# Antibody mutations against a MobA-like NTP transferase domain-containing protein

The site on this MobA-like NTP transferase domain-containing protein, from unclassified Euryarchaeota, posed a mixed chemical problem. Much of it was loop, with acidic and polar groups lying among hydrophobic side chains, and an antibody Fv had to compensate for any water it displaced from those groups.

Target sequence: MSCTCVILAGGTSFRMKEDKALLFDNVNQLNQRLTDLGFTTVIACGNKNRVDLFDGNCIPDPSDADSLSDVIRFFVNSTEGEIQFFPCDMYLLSAESIQSILNQLPGIPVDHNGREQYTLARTHSGWIPSKQTTLRELFATFPRNDMGEHGIELMNFNHPDQLEVLSKLNR

Starting Fv: VH: EVQLVESGGGLVQPGGSLRLSCAASGFTDDNYFIHWVRQAPGKGLEWVASIYPAQDLTYYADSVKGRFTISADTSKNTAYLQMNSLRAEDTAVYYCARAGVIDNRPMRYWGQGTLVTVSS VL: DIQMTQSPSSLSASVGDRVTITCRASQSISNLLAWYQQKPGKAPKLLIYSANKLASGVPSRFSGSRSGTDFTLTISSLQPEDFATYYCQQTLRGGLTFGQGTKVEIK

Co-folded model of the target and the binder:
């Protein structure tokens, strides 16, 4: 079964901030790692003014996308086979954690705090996504995958106090 | 089963205009790029212009920017290259090519080309 | 803009020889590199995409590899039908760039 990787690096119309997508060269480094592992990998770059920001296959969001759910539906409808999504703001992912995510069955990984990580979803081939607006509703029927030993590395960094922790760790 | 057919080439004087068409048939996807690539006699391949119709995203080579316009009519499965202010160095065979988006954009399908000659 | 420097510009080889053509990108392009074959009077044909993936219907004697910004097309055992000109192309940026081409002549 083929699997395409999609890195969610979108703009200001979503929860992700533009500066977070550029921090630590994370999107480029993640893209390089995934392509070195042999996966077809694309970067959902947000608005079309961002198509040259990253060193990978940058695809802008649909002009009518109002939510991250709309972006996910676009890629699911455009891609044959399974999709593994990655967010741009998980800066602690190790090679081992990335491999564990890539080996998951279709589903939603759950981190060490019991939080469901919808931007790490693995979709199955032939899935027809609903028109739901929230990610929780969009993925309501997906099984949940316990990622226990890797859970700390699945932490997203989208608040100022979380970024302070990351800066101290990434010295 | 899939096919791209260029048309609209011919002989034109410097400063003149031509409109090239690229008609697609047999394709079932709607997520693609169309490119125009030209080849002067005895020379290599030169990219000219690209369009991503799903997002109306266009790109032009510096040598044609401001003179050429790429467009698409998705209801007719046809892309166009409007060429204005033509110069002798625009003389070439013009190919259209179609690339997927997700698979890193290789030009998988090519037409057979249409000749544009710009001469007095 | 991304420059693609292809070498050699031409070569002559015998049937059965191993042929190597190189292409260097002026900056990182990830694996977004394609190789094309063009025979006289014909449109180009895709051989390799994503640096090392063989296009449908292309013989297995063709292969591609990448080391950093250096890319290689290899024909492991040259056949008479491989007389052609070969082009690399970066697919990273919308301002697409071809290498200048390599003409392969069979002696």
């Amino acid at each position: 079964m083929s699997c395409t990787c999609v890195i969610l690096a979108g703009g200001t119309s979503f929860r992700m901030k533009e500066d977070k997508a550029l921090l630590f060269d994370n999107v480029n480094q993640l893209n390089q790692r995934l392509t070195d592992l042999g996966f077809t990998t694309v970067i959902a770059c947000g608005n079309k003014n961002r198509v040259d920001l990253f060193d990978g296959n940058c695809i802008p969001d649909p002009s009518d996308a109002d939510s991250l759910s709309d972006v996910i539906r676009f890629f699911v409808n455009s891609t044959e086979g399974e999709i593994q999504f990655f967010p741009c703001d998980m800066y602690l992912l190790s090679a081992e954690s990335i491999q564990s995510i890539l080996n998951q069955l279709p589903g939603i990984p759950v981190d060490h705090n019991g939080r469901e990580q919808y931007t790490l979803a693995r979709t199955h081939s032939g899935w027809i996504p609903s028109k739901q607006t929230t990610l929780r509703e969009l993925f309501a029927t997906f099984p949940r995958n316990d990622m226990g030993e890797h859970g700390i590395e699945l932490m997203n960094f989208n608040h100022p106090d979380q970024l302070e922790v990351l800066s101290k760790l990434n010295r | 089963e899939v096919q791209l057919v260029e048309s609209g080439g011919g002989l034109v004087q410097p400063g003149g205009s031509l409109r090239l068409s690229c008609a697609a048939s047999g394709f079932t996807d709607d997520n693609y790029f169309i490119h125009w690539v030209r080849q002067a006699p005895g020379k290599g391949l030169e990219w000219v212009a690209s369009i991503y119709p799903a997002q109306d995203l266009t790109y032009y080579a510096d040598s044609v920017k401001g003179r050429f316009t790429i467009s698409a009519d998705t209801s007719k499965n046809t892309a166009y290259l409007q060429m204005n202010s033509l110069r002798a160095e625009d003389t070439a065979v013009y190919y259209c090519a179609r690339a997927g988006v997700i698979d890193n954009r290789p030009m998988r399908y090519w037409g057979q080309g249409t000749l544009v000659t710009v001469s007095s | 803009d991304i420059q693609m420097t292809q070498s050699p510009s031409s070569l002559s080889a015998s049937v059965g020889d191993r042929v190597t053509i190189t292409c260097r990108a002026s900056q990182s392009i990830s694996n977004l590199l394609a190789w094309y074959q063009q025979k006289p009077g014909k449109a180009p044909k895709l051989l390799i995409y994503s640096a090392n993936k063989l296009a449908s219907g292309v013989p297995s004697r063709f292969s591609g590899s990448r080391s950093g910004t250096d890319f290689t097309l290899t024909i492991s055992s040259l056949q008479p039908e491989d007389f052609a000109t070969y082009y690399c192309q970066q697919t990273l940026r919308g301002g697409l760039t071809f290498g200048q081409g390599t003409k392969v002549e069979i002696k």

Numbering ran sequentially along each chain, and antibody residues carry the label heavy or light. Every structure and binding outcome here was computed, not measured.

## Light serine 30 to leucine

After this mutation, predicted affinity was far lower than for the starting design. Light Ser30 had only grazed target Asn31, Thr35 and Asp55, and the mutant could not be placed reliably. Such faint contacts did not explain the loss.

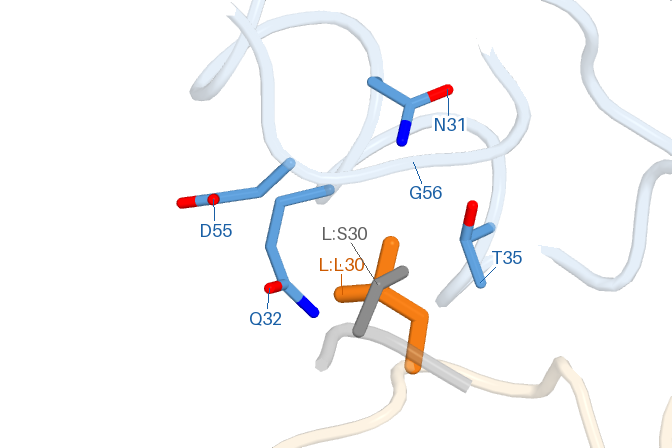
Light serine 30 to leucine, old side chain gray and new orange, with target Asn31, Thr35 and Asp55 in blue. Here and below, any dashes link polar atoms that lie close in one sampled model; only those that persist from model to model count as bonds in the text.

## Light leucine 92 to phenylalanine

In our computational screen, phenylalanine here was predicted to weaken binding greatly. Light Leu92 had rested against target Asp55 and Gly56, whereas the mutant had no dependable binding mode. A rigid ring may have been too bulky for that loop.

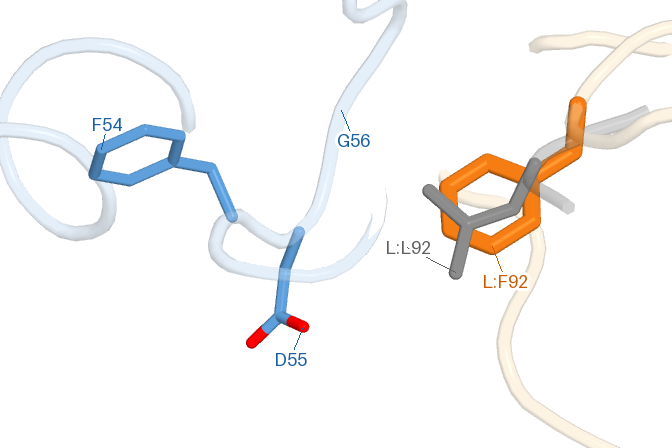
Light leucine 92 to phenylalanine, beside target Phe54, Asp55 and Gly56.

## Light asparagine 31 to tyrosine, lysine 53 to histidine and leucine 92 to tyrosine

This mutant was predicted to engage the target far less strongly than the current lead did. Light Asn31 had packed against target Thr35, and light Lys53 had hydrogen-bonded to target Thr40. No convincing complex emerged. A ring at light 92 was again suspect, though not separable from the other mutations.

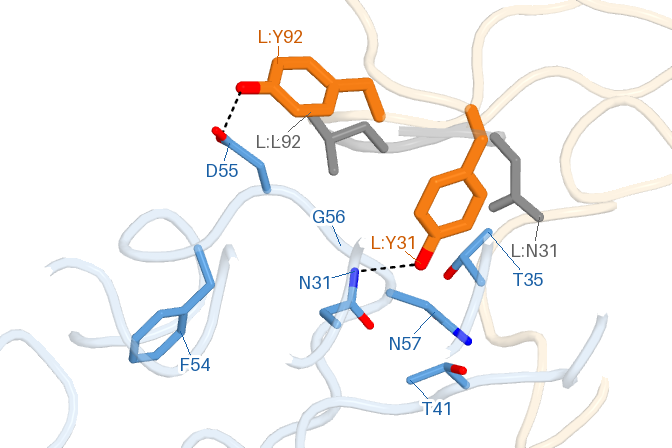
Light asparagine 31 and leucine 92, each to tyrosine, near target Thr35, Asp55 and Gly56.

## Light leucine 32 to methionine

Benchmarked against the current lead, the methionine mutant ranked higher for predicted binding and replaced it. Both side chains lay against target Gly56 and Asn57, while heavy Asn104 lost its hydrogen bond to that asparagine. Flexible methionine may have fitted the loop better, but no new contact explained the gain.

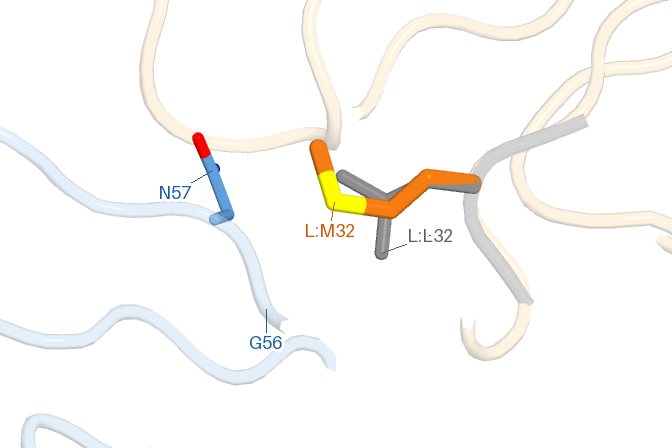
Light leucine 32 to methionine, with target Gly56 and Asn57.

## Heavy aspartate 103 to serine

After the change to serine, predicted affinity was far lower. Heavy Asp103 had brushed target Thr40 and Asn57, and serine reached only Thr40. Heavy Gln55 gained a backbone hydrogen bond to target Lys48, but heavy Ile102 left target Phe75 and light Arg66 lost its salt bridge with target Asp36. The aspartate may have mattered indirectly, by shaping its loop.

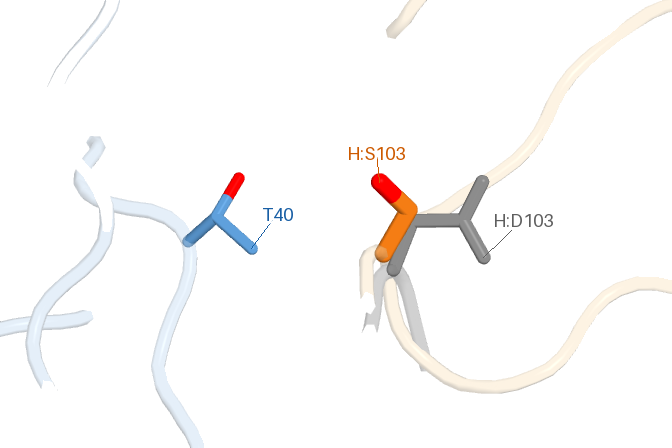
Heavy aspartate 103 to serine, beside target Thr40.

## Heavy aspartate 103 to histidine

Histidine at this position was predicted to weaken binding sharply, and the complex could not be modelled with confidence. With both smaller and larger replacements faring poorly, aspartate's charge or shape seemed more important than its faint target contacts suggested.

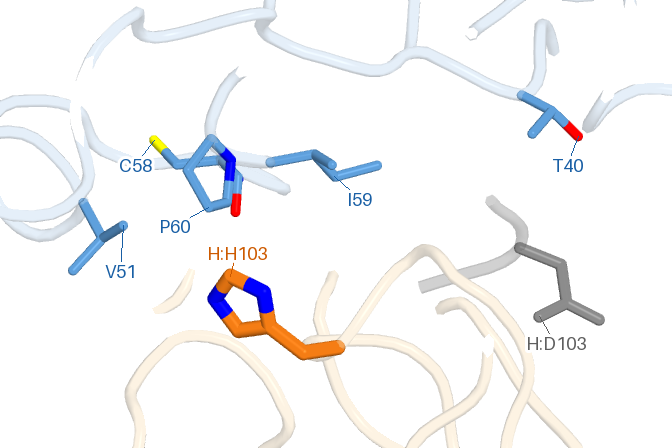
Heavy aspartate 103 to histidine, overlaid on the earlier pose near target Thr40, Cys58 and Ile59.

## Heavy aspartate 56 to alanine and isoleucine 102 to proline, light asparagine 31 to serine

In the models, this mutant engaged the target far less strongly than the current lead did, with no reliable placement. Heavy Ile102 had packed against target Val42 and Phe75 and made a backbone hydrogen bond to target Asn57. Proline lacks an amide hydrogen and could have disrupted that arrangement. However, heavy Asp56, near target Lys48, and light Asn31, against target Thr35, changed too.

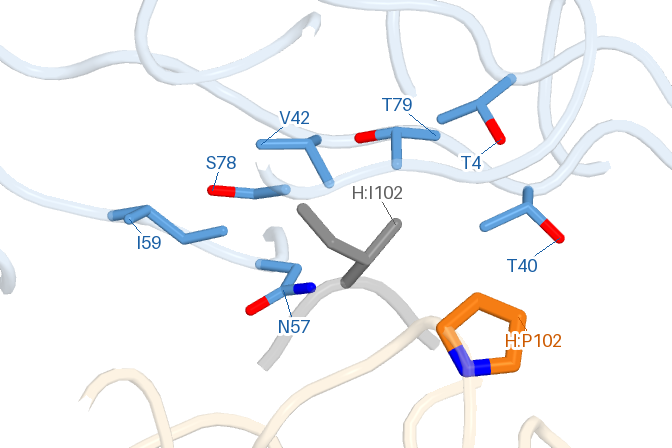
Heavy isoleucine 102 to proline, overlaid on the earlier pose near target Val42, Asn57 and Ile59.

## Heavy leucine 57 to valine, aspartate 103 to leucine and arginine 105 to valine

Against the current lead, this mutant ranked far lower for predicted binding, and its position was uncertain. Heavy Leu57 had leaned on target Lys48, and heavy Arg105 had hydrogen-bonded to target Asn57 and the Cys58 backbone. Valine's side chain could supply no such bonds, and the sensitive heavy Asp103 was also gone.

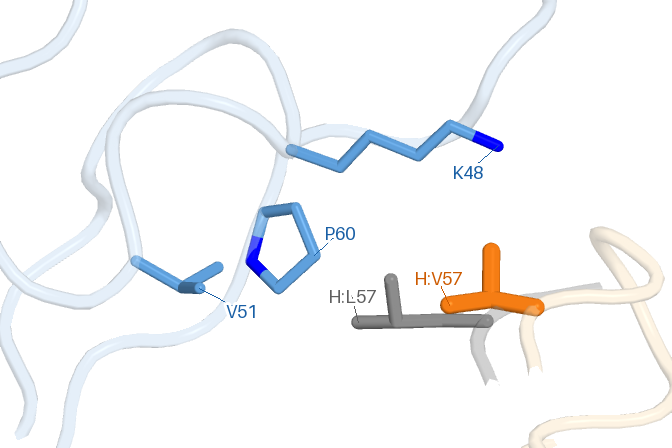
Heavy leucine 57 to valine, overlaid on the earlier pose near target Lys48, Val51 and Pro60.

## Heavy glutamine 55 to lysine, light serine 30 to threonine and arginine 93 to asparagine

After these mutations, computed affinity was far lower. Light Arg93 had formed salt bridges with target Asp52 and Asp55, whereas asparagine bonded only to the target Gly56 backbone. Heavy Lys55 kept target Pro60 but lost Pro62, and light Thr30 gained packing against target Thr35. Lost charge pairing was a plausible cause, though it was not isolated.

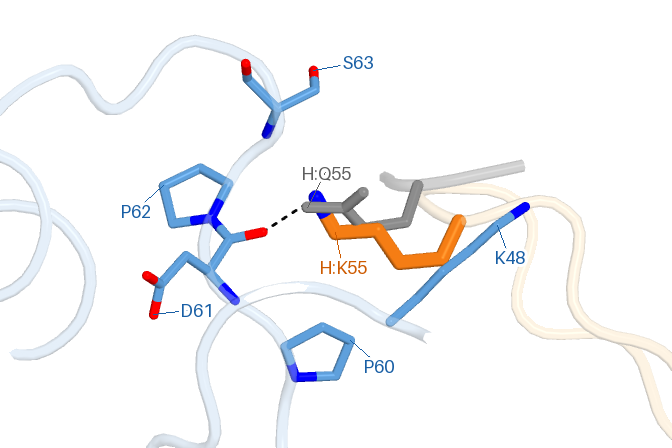
Heavy glutamine 55 to lysine, with target Lys48, Pro60, Asp61 and Pro62.

## Heavy arginine 105 to valine

In our screen, this mutation alone was predicted to weaken binding greatly, leaving no trustworthy complex. The arginine's hydrogen bonds to target Asn57 and the Cys58 backbone had probably anchored its loop, a role that short, nonpolar valine could not fill.

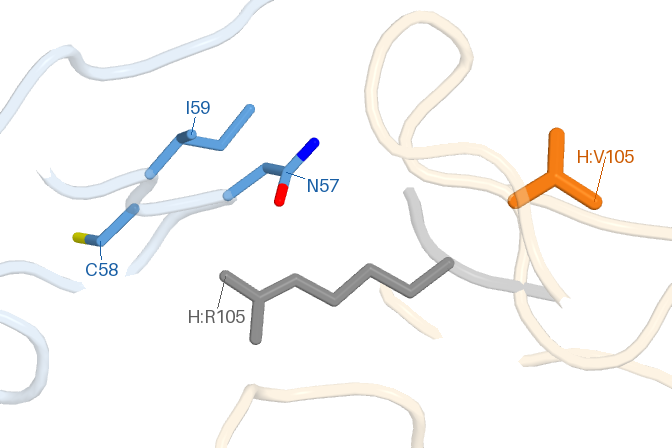
Heavy arginine 105 to valine, overlaid on the earlier pose near target Asn57, Cys58 and Ile59.

## Heavy valine 101 to isoleucine

The isoleucine mutant was predicted to engage the target more strongly than the current lead did, and was carried forward. It kept valine's backbone hydrogen bond to target Asn57 and packing against Ile59, and also reached target Phe74. The extra carbon probably buried more hydrophobic surface, although heavy Ile102 loosened its hold on target Val42 and Asn57.

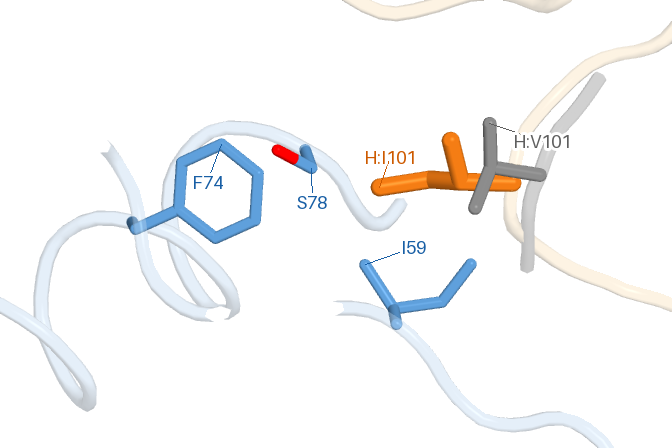
Heavy valine 101 to isoleucine, with target Ile59, Phe74 and Ser78.

## Light serine 30 to leucine, with light Met32 and heavy Ile101

Benchmarked against the current lead, this mutant ranked about equally for predicted binding and was not kept. Like serine, leucine only skimmed the target around Asn31, Thr35 and Asp55. Its earlier penalty therefore seemed to depend on the surrounding design.

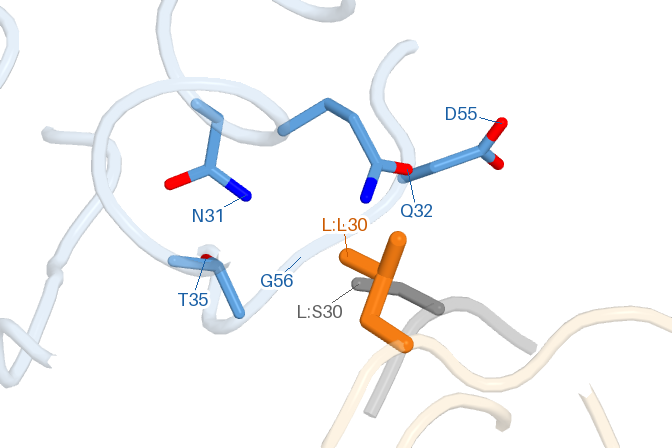
Light serine 30 to leucine, near target Asn31, Gln32, Thr35 and Asp55.

## Heavy leucine 57 to methionine, isoleucine 101 to serine and asparagine 104 to serine

After these mutations, predicted affinity was far lower, with no clear binding geometry. Heavy Leu57 had contacted target Val51, and heavy Asn104 had grazed target Thr41 and Asn57. Small, polar serine probably could not replace heavy Ile101 against target Ile59 and Phe74, but its share of the loss was unknown.

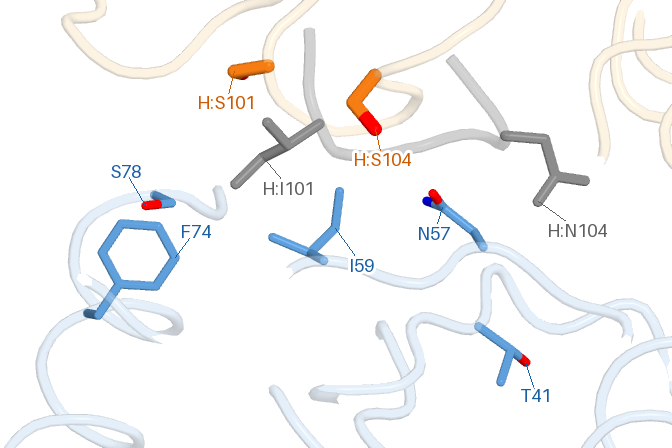
Heavy isoleucine 101 and asparagine 104, each to serine, overlaid on the earlier pose near target Asn57, Ile59 and Phe74.

## Heavy asparagine 31 to serine and isoleucine 102 to serine, light serine 30 to aspartate

This combination was predicted to weaken binding greatly. Heavy 31 still packed against target Phe74 and heavy 102 remained in loose contact, but heavy Ile101 lost Phe74. Light Asp30 gained hydrogen bonds to target Gln32 and Thr35 while sitting close to target Asp36. Charge repulsion, reduced hydrophobic burial or both may have outweighed the new bonds.

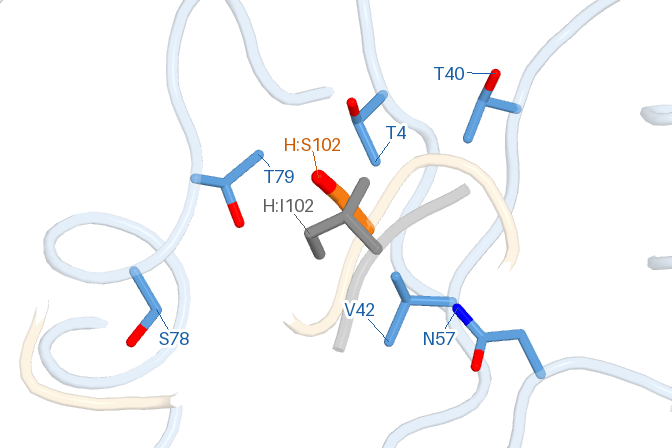
Heavy isoleucine 102 to serine, near target Thr40, Val42 and Asn57.

## Heavy glutamine 55 to glutamate and threonine 58 to isoleucine, light threonine 91 to serine

As modelled, this mutant engaged the target more strongly than the current lead did, and all its mutations were kept. Heavy Glu55 exchanged glutamine's hydrogen bond to the target Asp61 backbone for bonds to the backbone and side chain of target Ser63, and added packing against Pro62. A carboxylate accepts hydrogen bonds well, which may have helped. Heavy 58 and light 91 made no steady target contact before or after, but indirect contributions remained possible.

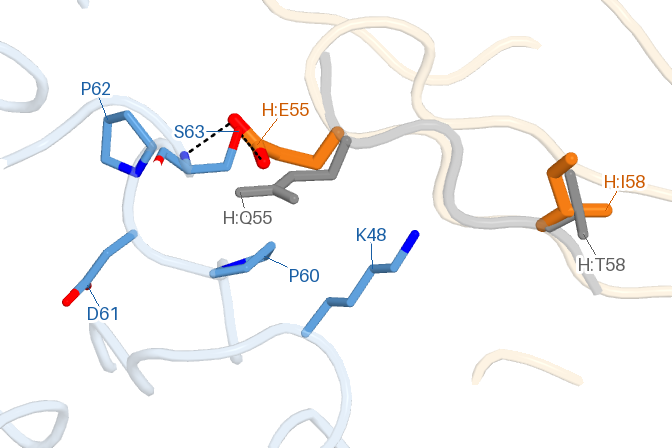
Heavy glutamine 55 to glutamate and threonine 58 to isoleucine, with target Lys48, Pro60, Pro62 and Ser63.

## Light arginine 93 to lysine

Compared with the current lead, the lysine mutant ranked about equally for predicted binding and was not adopted. Arginine had packed against target Asp52, bonded to the Phe54 backbone and paired with Asp55. Lysine bonded only to the target Asp52 backbone, so positive charge near this acidic loop may have sufficed.

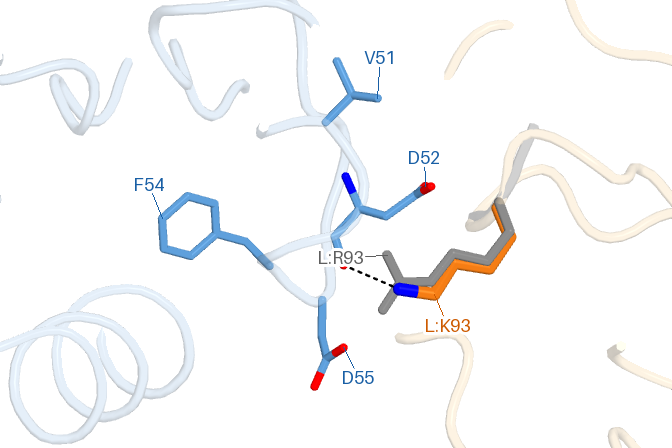
Light arginine 93 to lysine, with target Asp52, Phe54 and Asp55.

## What the predictions favored

The best design carried light leucine 32 to methionine and threonine 91 to serine, with heavy glutamine 55 to glutamate, threonine 58 to isoleucine and valine 101 to isoleucine. It ranked far above the start for predicted binding, with a confidently modelled interface.

Final Fv: VH: EVQLVESGGGLVQPGGSLRLSCAASGFTDDNYFIHWVRQAPGKGLEWVASIYPAEDLIYYADSVKGRFTISADTSKNTAYLQMNSLRAEDTAVYYCARAGIIDNRPMRYWGQGTLVTVSS VL: DIQMTQSPSSLSASVGDRVTITCRASQSISNMLAWYQQKPGKAPKLLIYSANKLASGVPSRFSGSRSGTDFTLTISSLQPEDFATYYCQQSLRGGLTFGQGTKVEIK

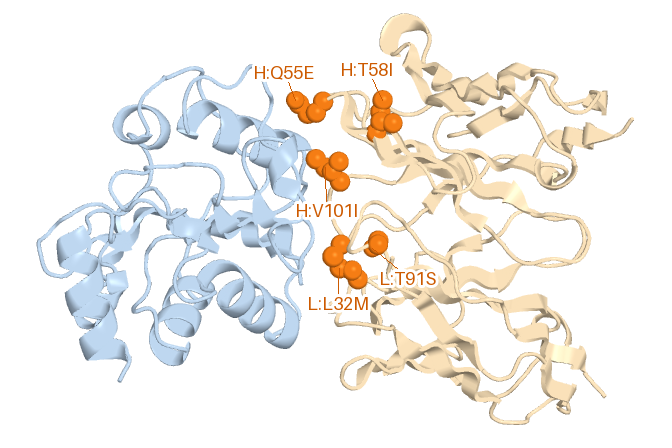
The whole final complex, target pale blue and binder pale orange, with mutated side chains as orange spheres.

The predictions favored a binder built around target Asn57, with hydrogen bonds from heavy Arg105 and the heavy 101 backbone, and packing from light Met32. They preferred isoleucine at heavy 101 against target Ile59 and Phe74, leucine at light 92, and a positive side chain at light 93 beside the acidic loop. Aspartate remained the preference at heavy 103, ultimately bonding to target Thr40. Heavy Glu55 appeared to suit target Ser63, though it was tested only in combination.

They disfavored aromatic rings at light 92 and the replacements tried for heavy Asp103 and Arg105. Less certainly, combined mutants argued against serine at heavy 101, serine or proline at heavy 102, and an acid at light 30 near target Asp36.